# Fitting a minibinder to a Katanobacteria nucleotidyltransferase

This site on a Katanobacteria nucleotidyltransferase poses a mixed chemical problem. Its helical surface offers nonpolar L63, A67, A70 and F71, bordered by H74 and K75, but also acidic E64, with D48, D61 and E81 nearby. A binder must cover the greasy patch while accommodating the charges around it.

Target: MAKKKTLDRKIRNQVYKYLAFIKRNGFRIEKAIVFGSFAKGNPKPWSDIDLCLVSPRFKGDNLEQAAQLAFLAHKIGLFIEPHLFHPHDLKEKFDPLADEIKKYGIEIKEENRSGKSSH

Starting binder, 67 residues: KRYKVIRTMGRKDDNGKIRRPTRQVVAVADSEEDAQKKADKLERIFERLAADDPDIPFYIEVEEEDQ

All structures and changes in binding here are computed, and none is confirmed by experiment. Mutations are always in the binder. Each mutant is built on and compared with the current lead, initially the starting binder.

## The binder's helix and its neighbors

What do I45G and D53N do, where helix residue I45 rests against target E64 and loop residue D53 against target F71?

Result: The mutant comes out behind in the prediction. N53 keeps its contact, but G45 hardly reaches E64, and the binder's R7 and R48 lose their salt bridges. Glycine probably costs both packing and helix stability.

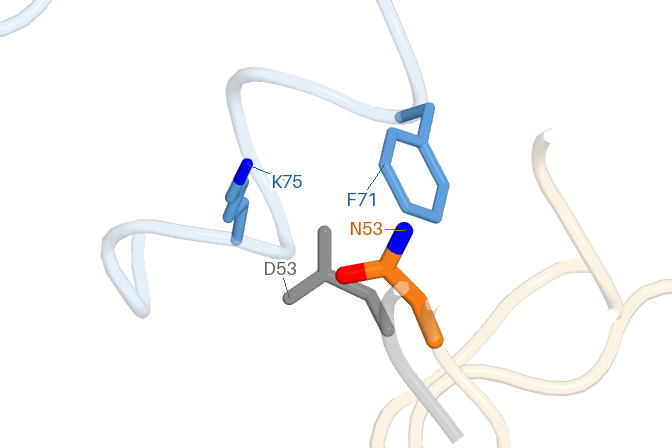
D53N beside target F71 and K75, with the old side chain gray, the new one orange and target residues blue. Only one of the repeated predictions is pictured each time, with dashes for its possible hydrogen bonds; a bond that most other predictions lack is treated as absent in the text.

What about K41M and I45M in the helix, where K41 pairs with target D61 and touches L63, and I45 meets E64?

Result: Computed binding goes down sharply. Both methionines touch target E64, but the salt bridges to target D61 and D48 disappear. Nonpolar contact seems a poor substitute for charge pairing here.

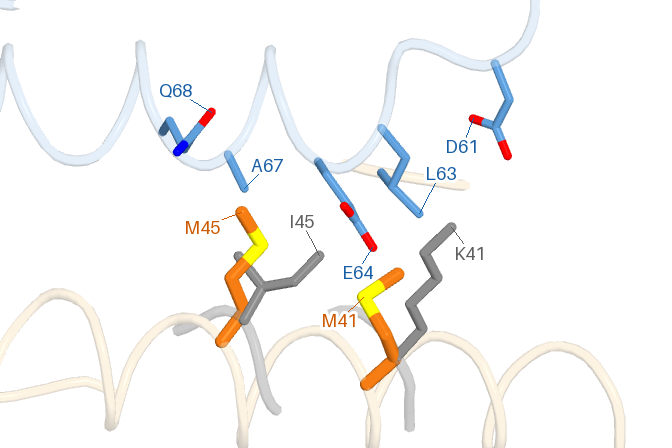
I45M and K41M near target D61, L63, E64 and Q68.

How do V26I and I45A fare, given that V26, on the second strand, grazes target L63 and I45 lies against E64?

Result: The mutant scores far below the lead. I26 reaches target A66 and A45 still meets E64, but hydrogen bonds to target W46, H74 and K75 are lost. The changed bulk may seat the binder differently.

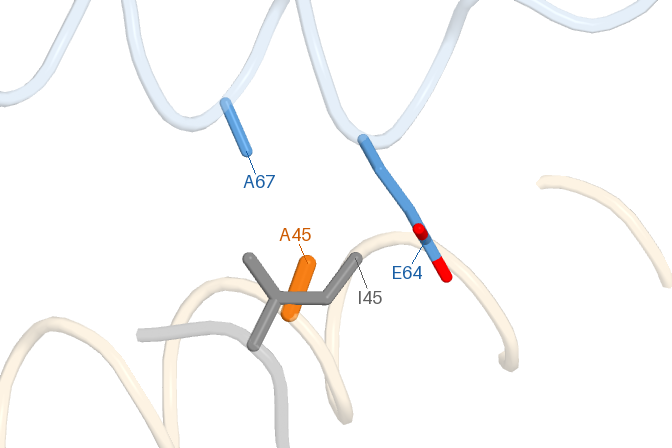
I45A beside target E64 and A67.

What follows from R11Y, V26Q and L42K? Loop residue R11 hydrogen-bonds to the backbone of target H74 and K75, while V26 and helix residue L42 border target L63.

Result: The calculation strongly disfavors the mutant and finds no reliable binding arrangement. Polar groups beside L63 may contribute, but there are no trustworthy contacts to judge by.

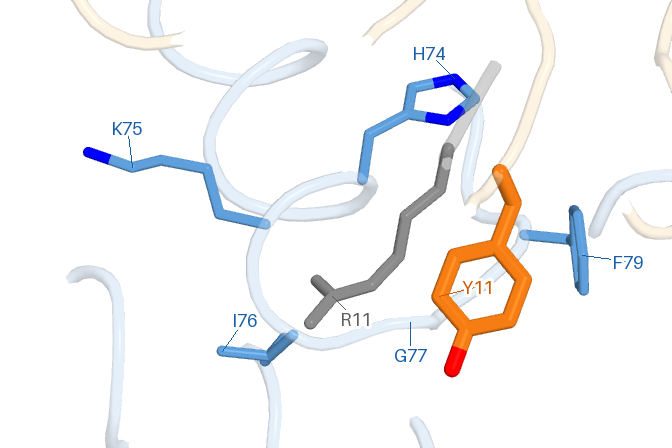
R11Y near target H74, K75 and F79.

And M9Y, L42N and F46L? M9, on the first strand, covers target A70, F71 and H74; L42 meets L63; and helix residue F46 contacts A67 and F71.

Result: This mutant falls far behind in the prediction, again with an uncertain placement. Reshaping three nonpolar contacts at once plausibly spoils the fit.

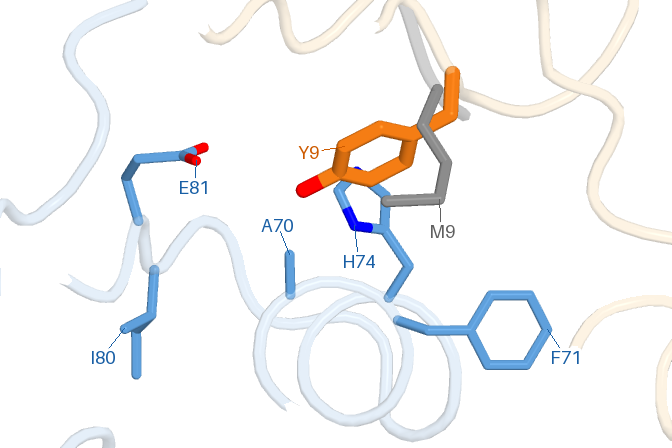
M9Y, laid onto the earlier design's pose, near target A70, F71 and H74.

## The strands and the rim

What happens with M9L and Q24H, where M9 also makes a backbone hydrogen bond with target H74, and strand residue Q24 leans on E81?

Result: Computed binding goes up, and the mutant becomes the current lead. L9 keeps the nonpolar contacts without that backbone bond. H24 still touches target E81 and adds a hydrogen bond to D48. Leucine may fit snugly and histidine may suit the acidic corner, but their contributions cannot be separated.

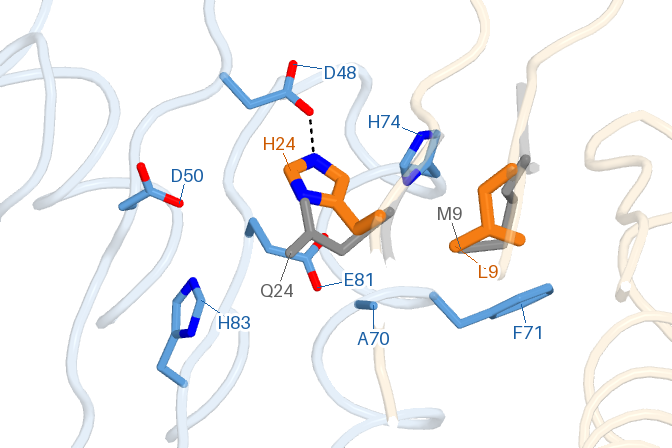
M9L and Q24H among target D48, A70, F71, H74 and E81.

What do L42R and D53E bring, where L42 touches target L63, and D53 now contacts F71 and pairs with K75?

Result: The pair is predicted to destabilize the complex. Both positions keep their partners, so the contacts do not explain it. Placing arginine's charge beside leucine is one possible cost.

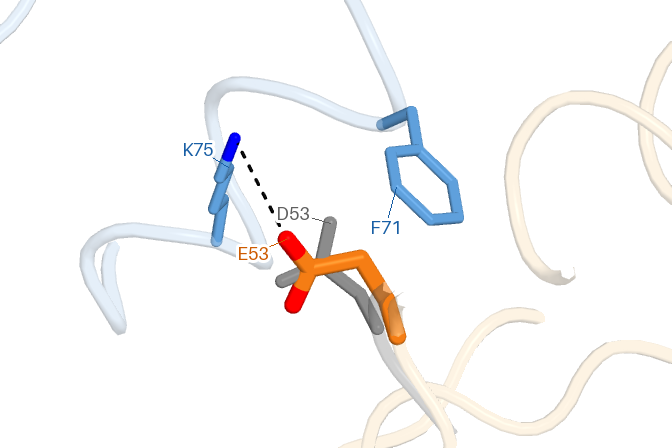
D53E beside target F71 and K75.

How about R7M, R20K and D53L? Strand residue R7 pairs with target E81, and D53 with K75. Loop residue R20 pairs with target D48, lies against W46 and F79, and hydrogen-bonds to the W46 and S47 backbone.

Result: The mutant scores far below the lead. M7 and L53 make nonpolar contacts and K20 only brushes target W46, so all three salt bridges vanish. Lysine probably cannot reproduce the several hydrogen bonds of arginine's flat guanidinium group.

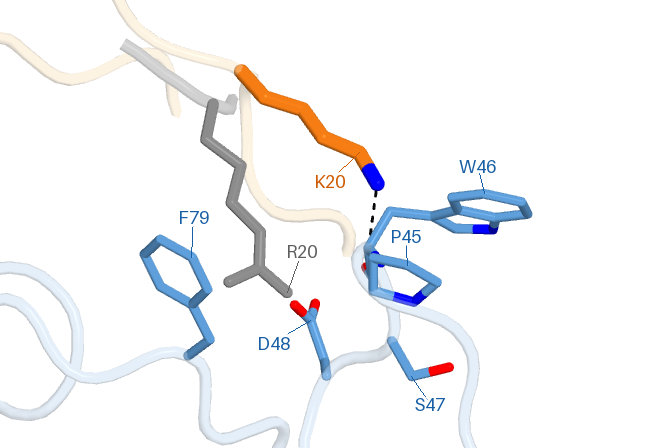
R20K near target W46, S47, D48 and F79.

What comes of R48M and I56R, when helix residue R48 pairs with target E64 and loop residue I56 nestles against F71, H74 and K75?

Result: The calculation disfavors them. Neither new residue holds a lasting contact, and binder R20 loses its bonds to target S47 and D48. Methionine cannot pair with an acid, and arginine may be repelled by target K75.

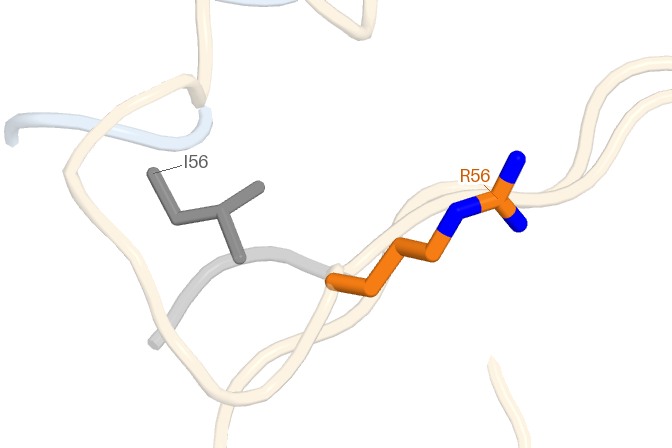
I56R, with the old binder laid onto the new pose.

What about V26P, F46Y and L49D, where V26 skims target L63 and E81, F46 meets A67 and F71, and helix residue L49 touches Q68 and F71?

Result: Computed binding drops steeply. Y46 adds a hydrogen bond to the target A67 backbone, but D49 loses Q68 and puts a charge against F71. That charge is probably costly, and proline may distort the strand.

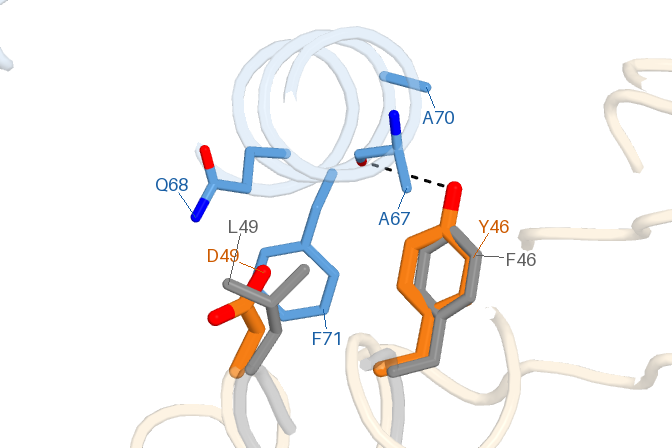
F46Y and L49D near target A67, Q68 and F71.

## The loops and adjoining strands

How do R11H and V26R fare, replacing the arginine that bonds to the target H74 and K75 backbone and the valine near L63 and E81?

Result: The mutant comes out far behind in the prediction. R26 gains a salt bridge to target E81, but H11 loses both hydrogen bonds, perhaps for lack of reach, and binder T22 and H24 lose some packing.

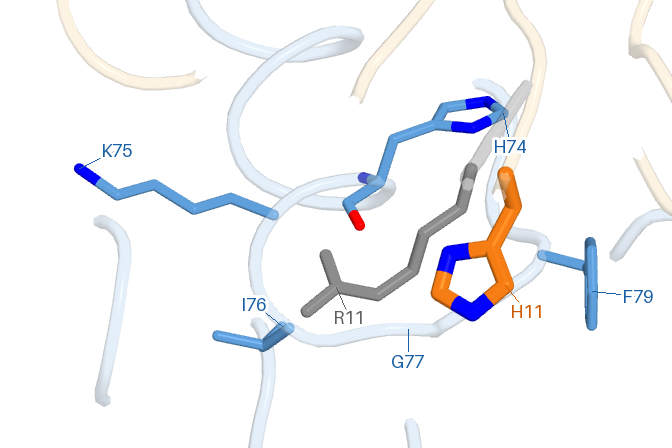
R11H near target H74, K75 and F79.

What of R11K and I56V, with R11 bonded to that same backbone and I56 against target F71, H74 and K75?

Result: Computed binding is about unchanged, and the lead stays. K11 keeps the bond to K75, and V56 keeps all three partners. Both mutations preserve the side chain's character, which likely explains the tolerance.

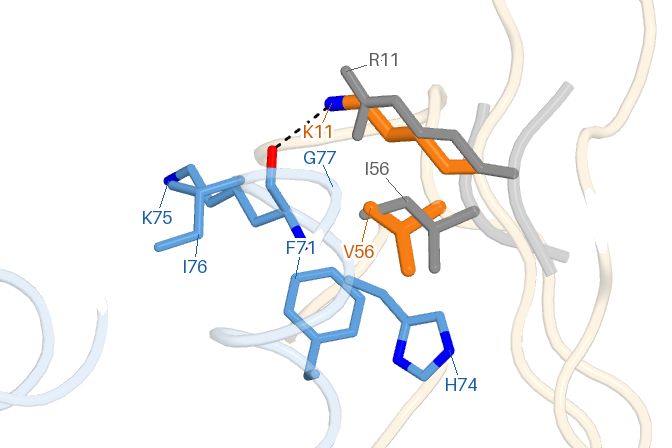
I56V and R11K beside target F71, H74 and K75.

What happens with G10H and R20A, where loop residue G10 grazes target H74 and R20 engages W46, S47, D48 and F79?

Result: They are predicted to destabilize the complex greatly. Neither new residue stays in contact, and binder L9 leaves target A70 and F71. Losing arginine's network is a likely cause, though the loop may also need glycine's flexibility.

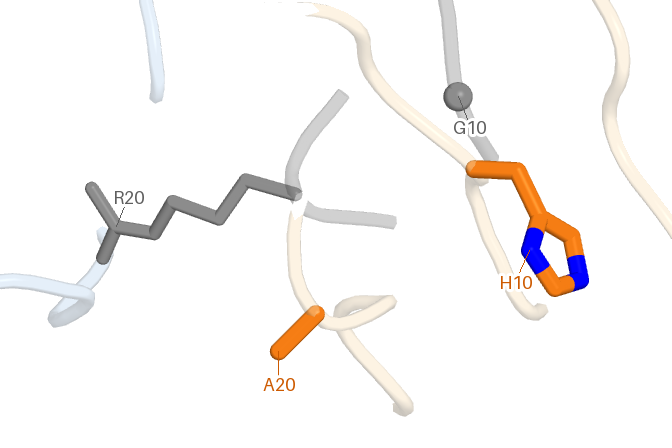
R20A and G10H, with the old binder laid onto the new pose.

And R11D with I56M, at the two positions that engage target H74 and K75?

Result: The mutant scores far below the lead. D11 makes no hydrogen bonds there, M56 loses K75, and binder T22 loses H74. Aspartate cannot donate to backbone carbonyls and may be repelled by them.

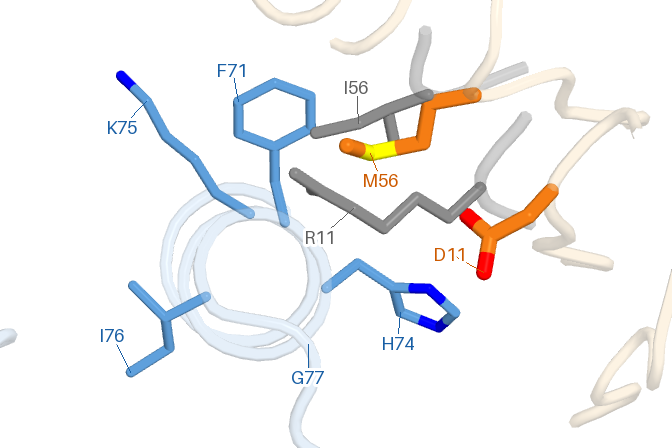
I56M and R11D near target F71, H74 and K75.

What do R7K, L9K and I56M do, where R7 pairs with target E81, and L9 and I56 both cover F71 and H74?

Result: Computed binding goes down sharply, and the binder shifts. K7 keeps its salt bridge, but K9 abandons the nonpolar patch for target D48 and E81, and binder R20 loses its backbone bonds. The new charge pairs apparently cannot repay those losses.

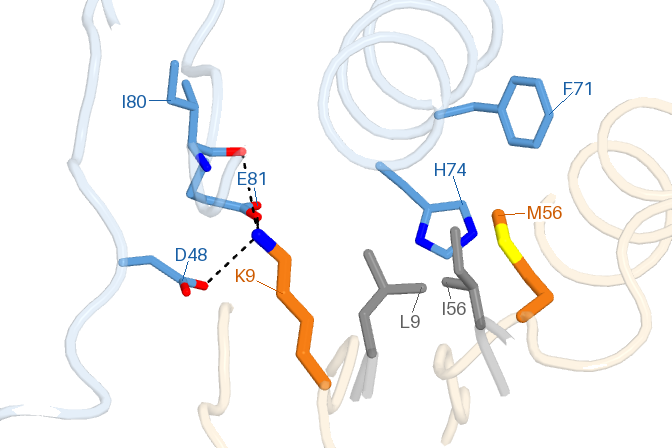
L9K and I56M, with the old binder laid onto the new pose, near target D48, F71, H74 and E81.

How do R11K, R19P and T22S fare? R11 bonds to the target backbone, loop residue R19 has no lasting partner, and strand residue T22 touches target D48, H74 and F79, hydrogen-bonding to H74.

Result: The mutant is favored by the calculation and becomes the current lead. S22 hydrogen-bonds to both target D48 and H74, K11 makes only faint contact, and P19 makes none that lasts. The extra bond or a stiffer loop may help; R11K was earlier part of a neutral pair.

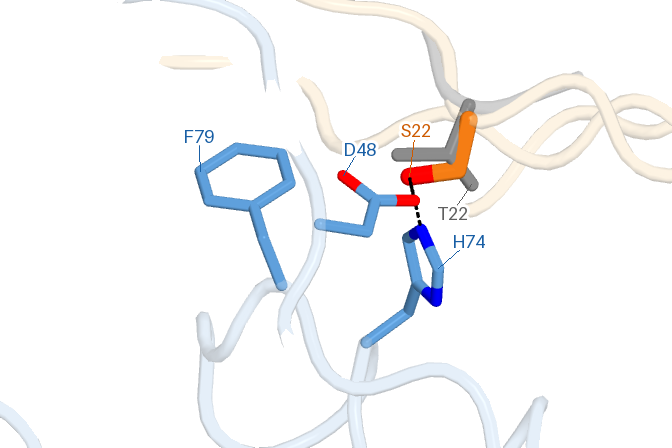
T22S beside target D48, H74 and F79.

What follows from P21I and D53S, where loop residue P21 has no lasting target contact and D53 touches target F71 and pairs with K75?

Result: The mutant comes out ahead in the prediction and takes the lead. I21 stays off the interface, and S53 keeps F71 but gives up the salt bridge. The contacts do not explain the gain, which might come from loop shape.

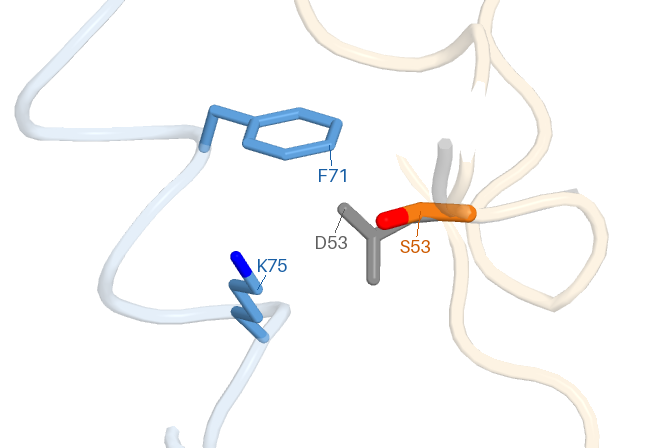
D53S beside target F71 and K75.

## What the target wants

The best design carries M9L, R11K, R19P, P21I, T22S, Q24H and D53S. It scores far above the start, with a confidently modelled interface in which K11 bonds to the backbone of target H74 and K75.

Final binder: KRYKVIRTLGKKDDNGKIPRISRHVVAVADSEEDAQKKADKLERIFERLAADSPDIPFYIEVEEEDQ

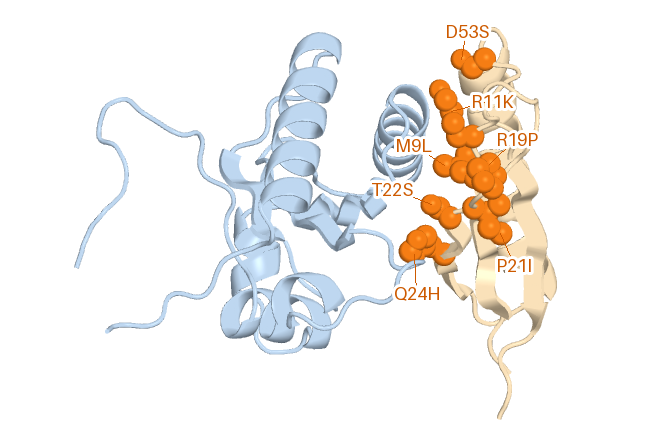
The final complex, target pale blue and binder pale orange, with side chains that differ from the start as orange spheres.

The predictions favor nonpolar binder residues L9, F46, L49, A50 and I56 around target F71, with L42 and I45 continuing along the target helix. At the rim, they favor positive side chains at 7, 41 and 48, facing target E81, D61 and E64. Around target D48 they favor arginine at 20 and the hydrogen-bonding S22 and H24. Position 11 appears to need a long donor, arginine or lysine, while 53 can be small and neutral.

Since mutations come in groups, single-position lessons remain inferences. The predictions argue against charges at 9, 42, 49 or 56, shrinking I45, replacing R20, and exchanging the salt bridges to target acids for nonpolar contact.